The target is a phage major tail protein of the TP901-1 family, from Lactobacillales, possibly just one domain of it: MAEAQKGIDVIWLFRLIEEEGTENAFKIAFQTEGELTETRDADSVATKDGSIRIPGALETEGSMTAIYSKNDPNDKKLREALRKGAKVGFWELDSAETNELGKYAATYYEGYVTERNKSFGAEDATEIEYTYSMEGEGQDGYATLSEEIERVVQYAFKDTTPVTGVPEG

The starting binder is a nanobody (VHH), numbered sequentially along its chain: EVQLQASGGGLVQPGGSLRLSCAASGITIGNYDMSWYRQAPGKQREVVATIGVFGATKYQDSVEGRFTISRDMAKNTVYLQMNSLKPEDTAVYFCNAEGFPPPPGEYWGQGTQVTVSS

Modelled complex:
């Protein structure tokens, strides 16, 4: 049965590929929005036998907006990744979709951070937005979340419906 | 080719300790949920401990506080430190990897026998 995915349930996690042997993947705190766009153009090409359409390469882009956390070391890592052109692993994770082992559905991509926007206004809430470009197709799978991330998701569910429990691992 | 080499099992008295190791090749363990499962004779295989791709650890209730899962990403090796062992912990222990980046999938190691008896 198909169910709608809620935006509050989807989070982005990151890790620099150069740090795969030493670091855990991380999140940016206070994510408010995220996007994933997959695009393939099909151009008309003239030939001696008439026009045909030729599909282009798959282009995948993602973005994540968060309320800016001053001196966040993970923000510093992503900013440095942008500045150095470092390759990054990206997880688009659905915290509301689990398998029979209680692991959360996710799609993994590799690519590069391509843009960082920091927006300020007169208000005290500054926003940060990262845009990233992925190579190739994503890889679907399941991953175990930390108790910290699970607690945040379950708190959001309690604002609308009670949560009956956390599956045991 | 992906290989998960489990070792460190053996015979130990109740209350003793053992440390299991799972050396991985063909995958980078930091991109996988790494788990220890165990199977006692006549029982179904059950998950004992997991260290997730994001660093989270989870434990079966019966071992929490006694067992500790950890990993050394530089050595591409996962460990299970088992303290305060009980006869009920007697089983074949298996290492498991489930994850995303190449190669995607689920992989199992060969078991290592842990026996707790006087």
């Amino acid at each position: 049965m198909a169910e709608a995915q809620k935006g509050i349930d989807v989070i982005w996690l990151f890790r620099l590929i150069e740090e795969e042997g030493t670091e855990n993947a991380f999140k940016i705190a206070f994510q408010t929005e995220g996007e994933l766009t997959e695009t393939r153009d099909a151009d008309s090409v003239a030939t001696k036998d008439g026009s045909i359409r030729i599909p282009g390469a798959l282009e995948t882009e993602g973005s994540m907006t968060a309320i800016y956390s001053k001196n966040d070391p993970n923000d510093k890592k992503l900013r440095e990744a942008l500045r150095k052109g470092a390759k990054v692993g990206f997880w688009e994770l659905d915290s509301a979709e689990t398998n029979e082992l209680g692991k959360y559905a996710a799609t993994y991509y590799e690519g590069y951070v391509t843009e960082r926007n920091k927006s300020f206004g007169a208000e005290d809430a500054t926003e940060i937005e990262y845009t990233y470009s992925m190579e190739g197709e994503g890889q679907d799978g399941y991953a175990t979340l930390s108790e910290e991330i699970e607690r945040v998701v379950q708190y959001a569910f309690k604002d609308t419906t009670p949560v009956t429990g956390v599956p045991e691992g | 080719e992906v290989q998960l080499q489990a070792s460190g099992g053996g015979l130990v008295q109740p209350g003793g300790s053992l440390r299991l190791s799972c050396a991985a090749s063909g995958i980078t363990i930091g991109n996988y949920d790494m788990s220890w499962y165990r199977q006692a004779p006549g029982k179904q295989r059950e998950v004992v401990a997991t260290i997730g791709v994001f660093g989270a650890t989870k434990y079966q209730d019966s071992v929490e506080g006694r067992f500790t899962i950890s990993r050394d990403m530089a050595k591409n090796t996962v460990y299970l430190q088992m303290n305060s062992l009980k006869p009920e912990d007697t089983a074949v222990y298996f290492c498991n990897a489930e994850g995303f980046p190449p190669p995607p999938g689920e992989y199992w190691g060969q078991g290592t026998q842990v026996t707790v008896s006087s």

The site on the target is built from strands carrying Leu13, Arg15, Trp91, Tyr108 and Gln139 to Ala143. Beside them lie the helical Glu20 and loops at residues 21 to 27, 101 to 103 and 144 to 146. The nanobody reaches this surface with all three CDRs and some framework residues. All structures and binding effects here are computed predictions, and none has been measured. Each mutant is made from, and compared with, the best design so far, which we call the baseline.

Looking at F54W/A56N, the predicted binding verdict is unfavorable. In the baseline's CDR2, Phe54 lies in a hydrophobic patch that includes the target's Leu13, Trp91 and Leu145, while Ala56 touches the target's Ser146. The mutant has no reliable pose. Tryptophan may be too large for the patch, but we cannot separate its effect from the asparagine's.

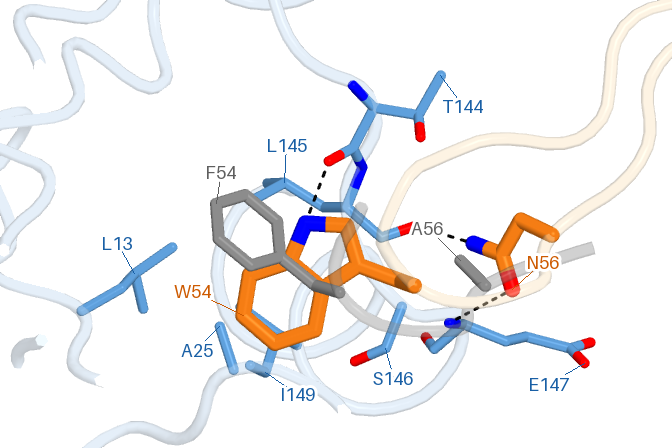
F54W/A56N near target Leu13, Ala25 and Ser146, with old side chains gray, new ones orange and target residues blue. These views use one predicted model apiece and draw its polar contacts as dashes; the description keeps to bonds found in a majority of the models.

A56D is predicted to enhance affinity. Alanine only touches the target's Ser146, whereas aspartate hydrogen-bonds to both its side chain and its backbone and also contacts Leu145. A short carboxylate suits the hydrogen-bond donors of this loop, which probably explains the gain. The binder's Val53 also acquires a backbone hydrogen bond to target Ala25. This mutant becomes the baseline.

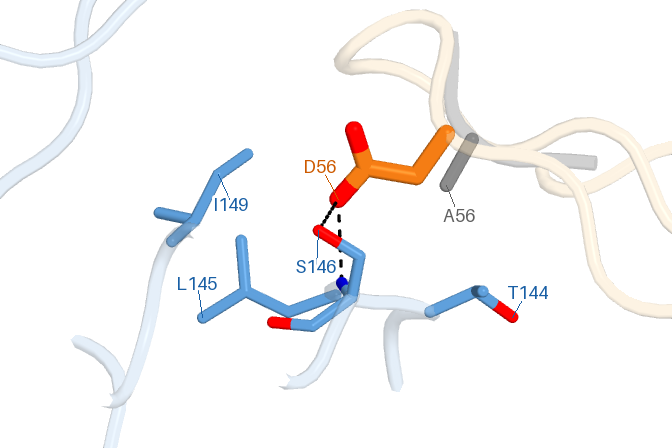
A56D beside target Thr144, Leu145 and Ser146.

If V53I/D56S is introduced, binding is expected to be severely impaired. In CDR2, Val53 rests against the target's Trp91 and Asp56 holds its Ser146 loop. Isoleucine adds bulk and serine removes the charge. Either could matter, and the model finds no dependable arrangement of the complex.

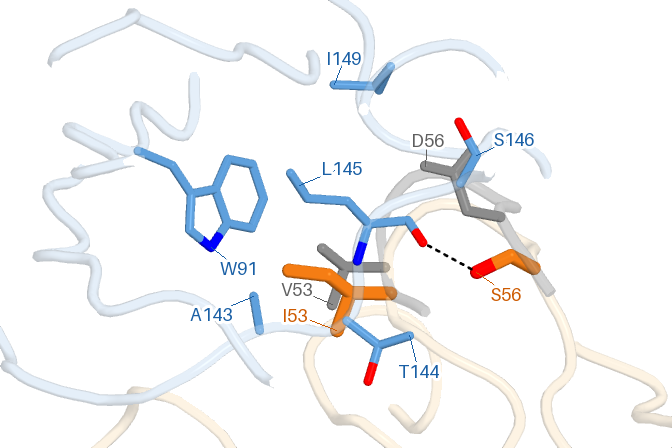
V53I/D56S with target Trp91, Leu145 and Ser146.

D33G/F100W is likely to be very detrimental to binding. Asp33 in CDR1 forms a salt bridge with the target's Lys103 and hydrogen-bonds to Thr144. Phe100 in CDR3 lies among the target's Trp91, Tyr108 and residues 139 to 143. Glycine strips away a polar anchor as tryptophan enlarges the ring, and the mutant cannot be placed with confidence.

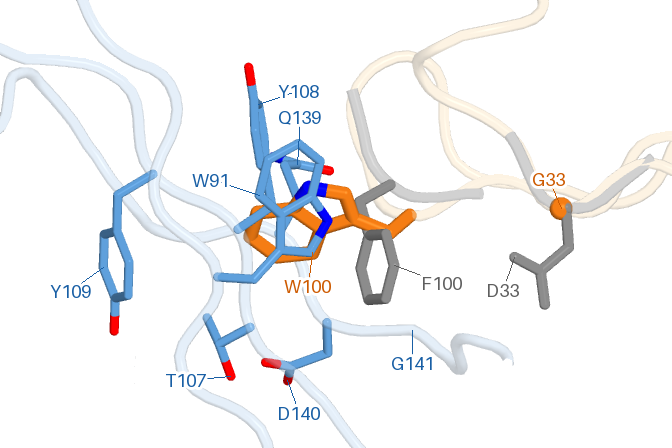
D33G/F100W laid onto the baseline's pose, with target Trp91, Tyr108 and Gln139.

The F54G/F100Y variant is predicted to lose a great deal of affinity. Glycine removes the ring that covers the target's Leu13 and Leu145, and tyrosine adds a hydroxyl to the ring beside its Tyr108. Emptying a hydrophobic patch is a plausible cost, although this pair does not isolate it and yields no trustworthy pose.

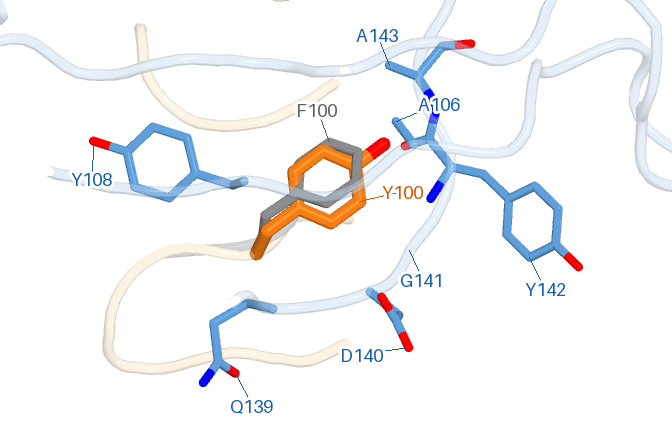
F100Y among target Ala106, Tyr108 and Tyr142.

For P103S, the computed verdict is unfavorable. Neither proline nor serine makes lasting contact with the target from this CDR3 position. Elsewhere, the binder's Pro101 and Pro102 gain contacts, while Phe100 loses the target's Gln139 and Val53 loses Trp91. Proline restricts the backbone, so removing it may act indirectly through the shape of the loop.

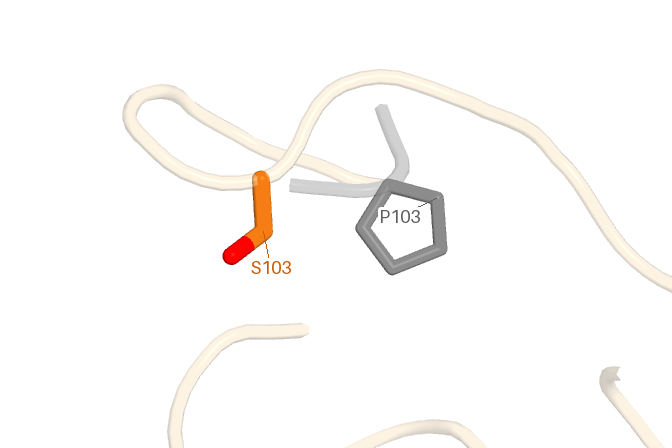
P103S with the old binder laid onto the new pose, and no target residue near enough to draw.

The prediction for N31K/F54L is reduced affinity. Asn31 in CDR1 hydrogen-bonds to the target's Arg15 and Glu20, and lysine trades these bonds for a salt bridge with Glu20. Leu54 stays in the hydrophobic patch and reaches the target's Phe26 and Ile149, but loses Trp91. Giving up that aromatic contact may be the cost, though both replacements remain suspects.

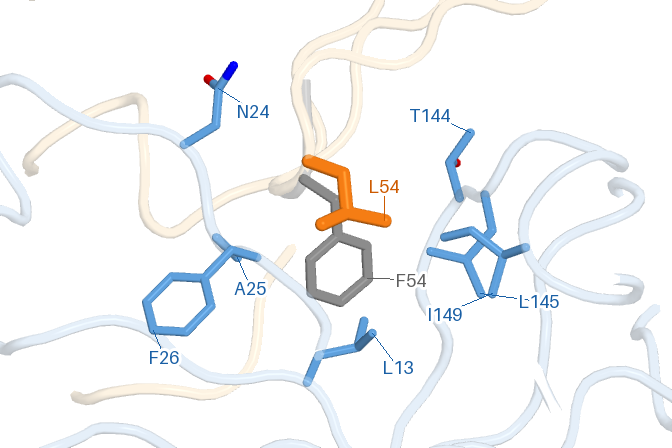
F54L among target Leu13, Phe26 and Leu145.

With G52H, the model expects a large impairment. Gly52 in CDR2 only grazes the target's Thr144, and histidine leaves the complex without a credible pose. There is probably no room for a ring here, or the loop needs the backbone freedom of glycine. A residue with almost no contact can still be essential to the fit.

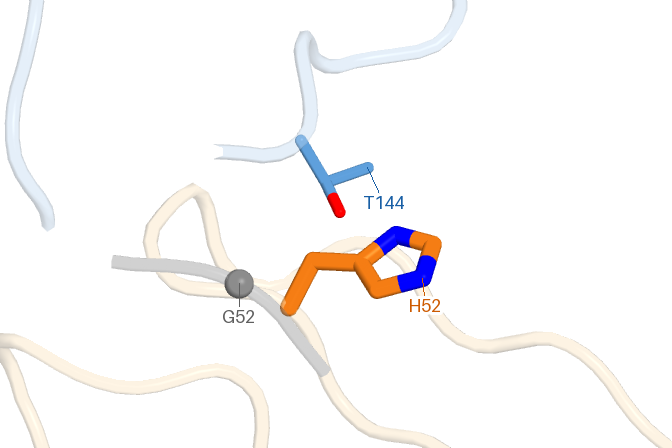
G52H next to target Thr144.

F54L/E98G is likely to harm binding greatly. Leucine again replaces the CDR2 ring, and glycine removes the salt bridge from Glu98 in CDR3 to the target's Lys103. The pose is now uncertain. Since Leu54 allows a defined pose when paired with Lys31, suspicion falls on the loss of Glu98, though it is not tested alone.

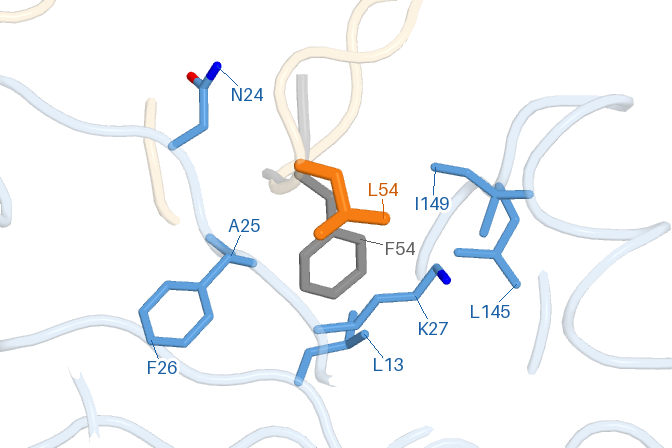
F54L with target Leu13, Ala25 and Leu145.

The D56R variant loses affinity in the prediction. Arginine stretches along the target's residues 144 to 147 and forms a salt bridge with Glu150, but gives up the hydrogen bonds to Ser146. The backbone bond from binder Val53 to target Ala25 also disappears. A new ion pair evidently does not repay these losses, so Asp56 stays.

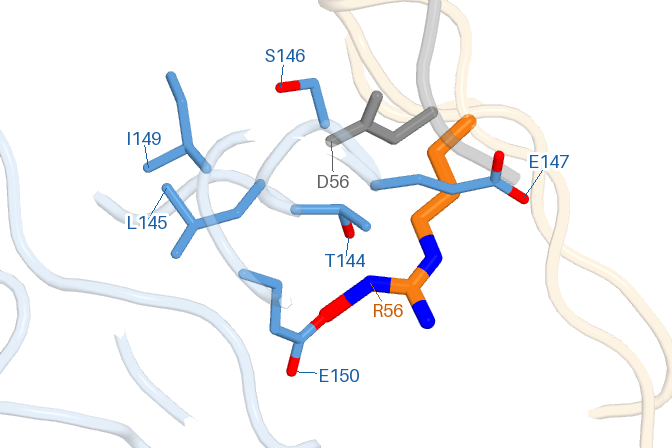
D56R alongside target Ser146, Glu147 and Glu150.

Looking at V53D/F100R, the predicted verdict is strongly unfavorable. The binder's Val53 and Phe100 both lie against the target's Trp91, and both are replaced with charged residues. No convincing pose emerges. Burying charges against an aromatic surface costs them their hydration, which may explain the result.

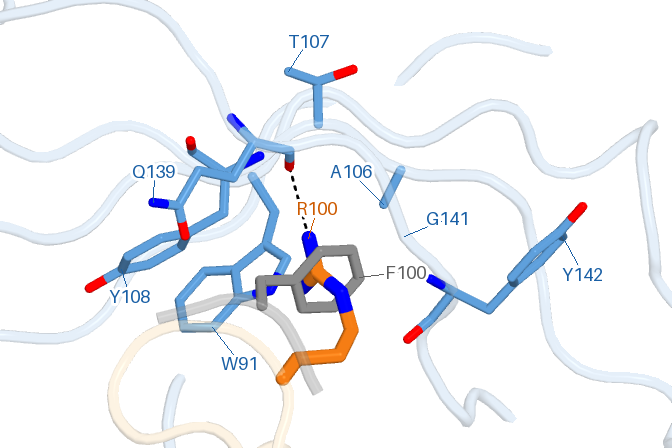
F100R near target Trp91, Tyr108 and Tyr142.

K58L/F100W is computed to enhance affinity. Leu58 in CDR2 keeps the lysine's contact with the target's Thr144, without the charge. Trp100 occupies the same aromatic surface as phenylalanine and adds hydrogen bonds to the backbone of the target's Gln139 and Asp140. The binder's Asp56 also gains a salt bridge with target Lys27.

Both replacements enter the baseline, and we cannot divide the credit. Because tryptophan fits here, the earlier D33G/F100W result now points toward the loss of Asp33.

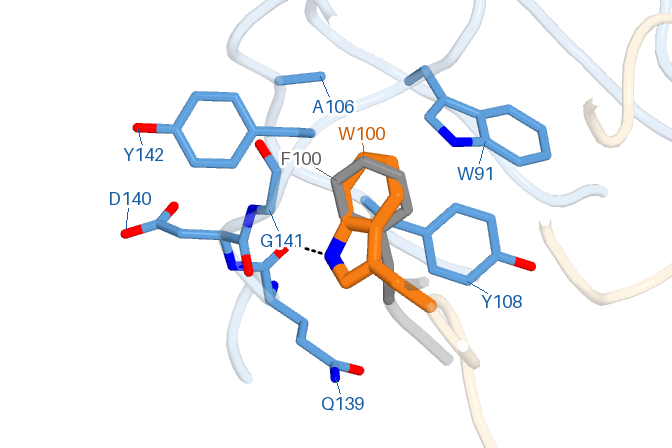
F100W among target Trp91, Tyr108, Gln139 and Asp140.

If D56A is introduced, the prediction is a severe impairment. Alanine can form neither the salt bridge with the target's Lys27 nor the side-chain hydrogen bonds to Ser146, and no reliable pose remains. The starting design does dock with Ala56, so the interface seems to have become more dependent on aspartate as other positions have changed.

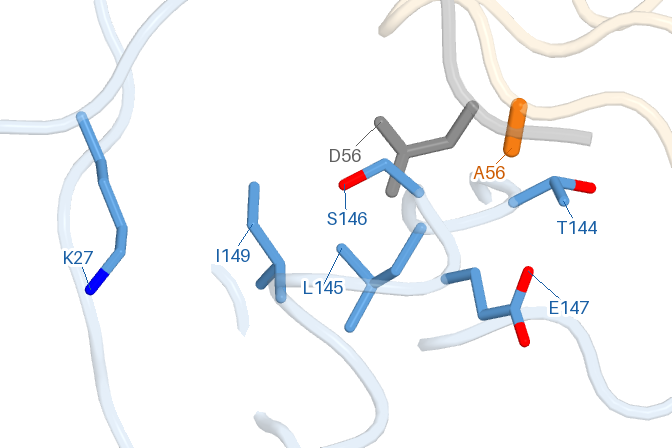
D56A with target Lys27, Leu145 and Ser146.

N31K/P103S is likely to benefit binding. Lys31 again exchanges hydrogen bonds to the target's Arg15 and Glu20 for a salt bridge with Glu20. Ser103 now makes a backbone hydrogen bond to target Gln139, where proline had no steady contact. The binder's Trp100 loses Asp140 of the target but gains a backbone bond to Arg15, and framework Val47 reaches target Leu101.

This pair joins the baseline. Each replacement has already appeared in a mutant predicted to be weaker, Ser103 on its own, so context matters. The presence of Trp100 may change how CDR3 settles.

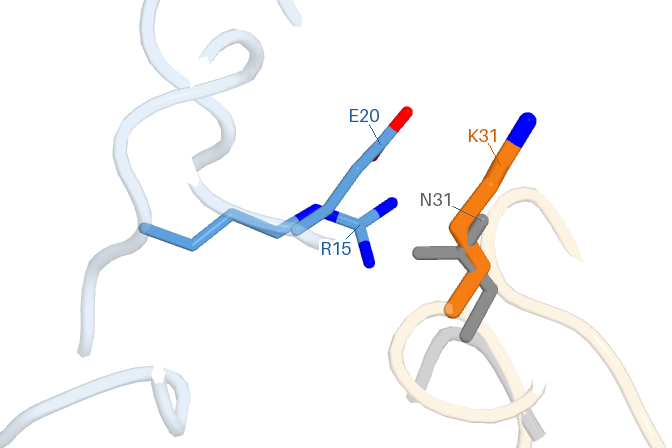
N31K facing target Arg15 and Glu20.

The G55K/S103N variant is expected to lose much of its affinity. Gly55 in CDR2 just brushes the target's Asn24, and lysine may crowd it or strain the turn. Asparagine could in principle keep the backbone bond from binder position 103 to target Gln139. With no settled pose, the contacts cannot tell us which replacement is responsible.

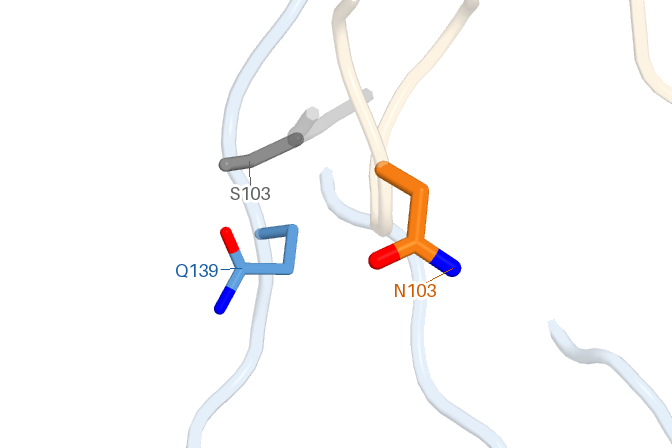
S103N beside target Gln139.

For T50Y, the modelled verdict is strongly unfavorable. Thr50 in CDR2 sits against the target's Thr144, a residue also contacted by the binder's Asp33 and Leu58. The mutant has no well-defined pose, probably because a tyrosine ring is too large for this crowded spot.

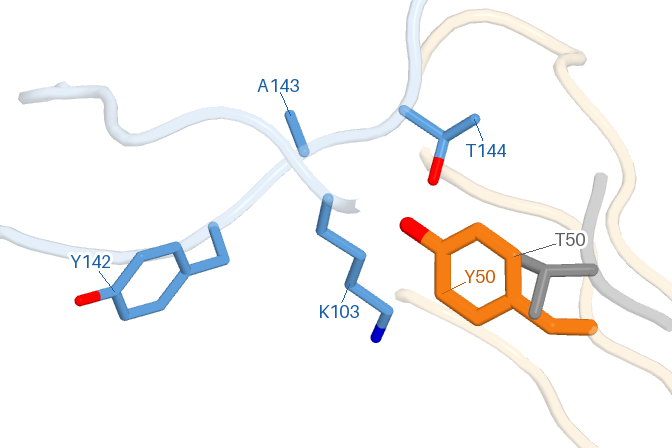
T50Y near target Lys103, Tyr142 and Thr144.

D56F/L58I is predicted to reduce affinity sharply. Phenylalanine cannot reproduce the aspartate's polar bonds to the target's Lys27 and Ser146, and isoleucine changes the branching against its Thr144. The model cannot dock the mutant reliably. Losing Asp56 is the likelier cause, given what alanine does there alone.

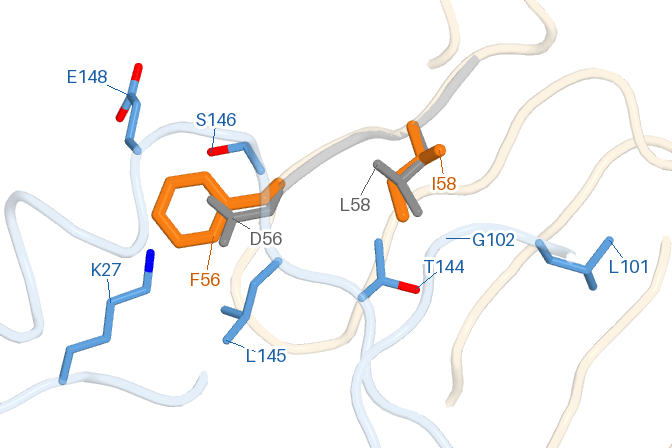
D56F/L58I laid onto the baseline's pose, with target Lys27, Thr144 and Ser146.

With V53M/W100E, binding is expected to be impaired. Met53 keeps valine's backbone bond to the target's Ala25 and its contact with Trp91. Glu100 touches only the target's Tyr142, hydrogen-bonding to its backbone, and abandons Trp91 and Tyr108. The salt bridge from binder Glu98 to target Lys103 also goes. The missing ring is the more plausible cause, and the baseline stands.

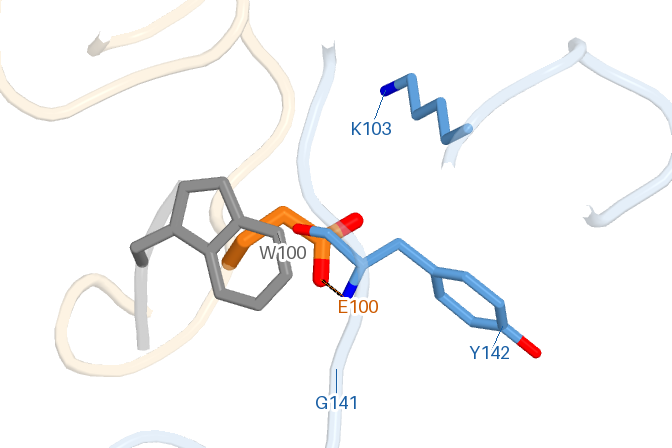
W100E with the old binder laid onto the new pose, near target Lys103, Gly141 and Tyr142.

The best design overall therefore carries N31K/A56D/K58L/F100W/P103S. It is predicted to bind far better than the starting nanobody, and its interface is modelled with confidence.

Its sequence is: EVQLQASGGGLVQPGGSLRLSCAASGITIGKYDMSWYRQAPGKQREVVATIGVFGDTLYQDSVEGRFTISRDMAKNTVYLQMNSLKPEDTAVYFCNAEGWPPSPGEYWGQGTQVTVSS

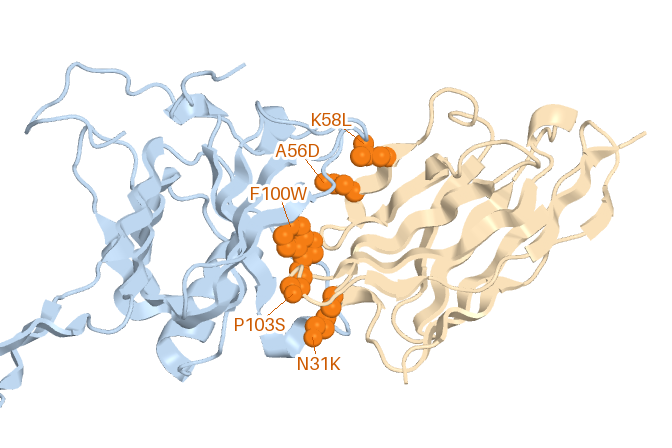
The final complex, with the target pale blue, the binder pale orange and the changed side chains as orange spheres.

The predictions favor a binder that covers the surface around the target's Trp91 with nonpolar side chains. That means Phe54 toward the target's Leu13 and Leu145, Val53 beside it, and a large aromatic residue at position 100 against the target's Tyr108 and Tyr142. Tryptophan serves there in company with Leu58.

Around this core, the predictions favor acids facing the target's lysines: Asp33 and Glu98 for Lys103, and Asp56 for Lys27 and the Ser146 loop. Asp56 has the clearest support, since it is tested on its own. Lys31, facing target Glu20, and Ser103, near target Gln139, are favored as a pair in the Leu58/Trp100 background.

The computed results argue against bulky rings at binder positions 50 and 52, and against giving up Asp56. With less certainty, because the evidence comes from paired replacements, they also argue against replacing Phe54 or Gly55, removing the acids that meet the target's Lys103, or putting a charge at position 100.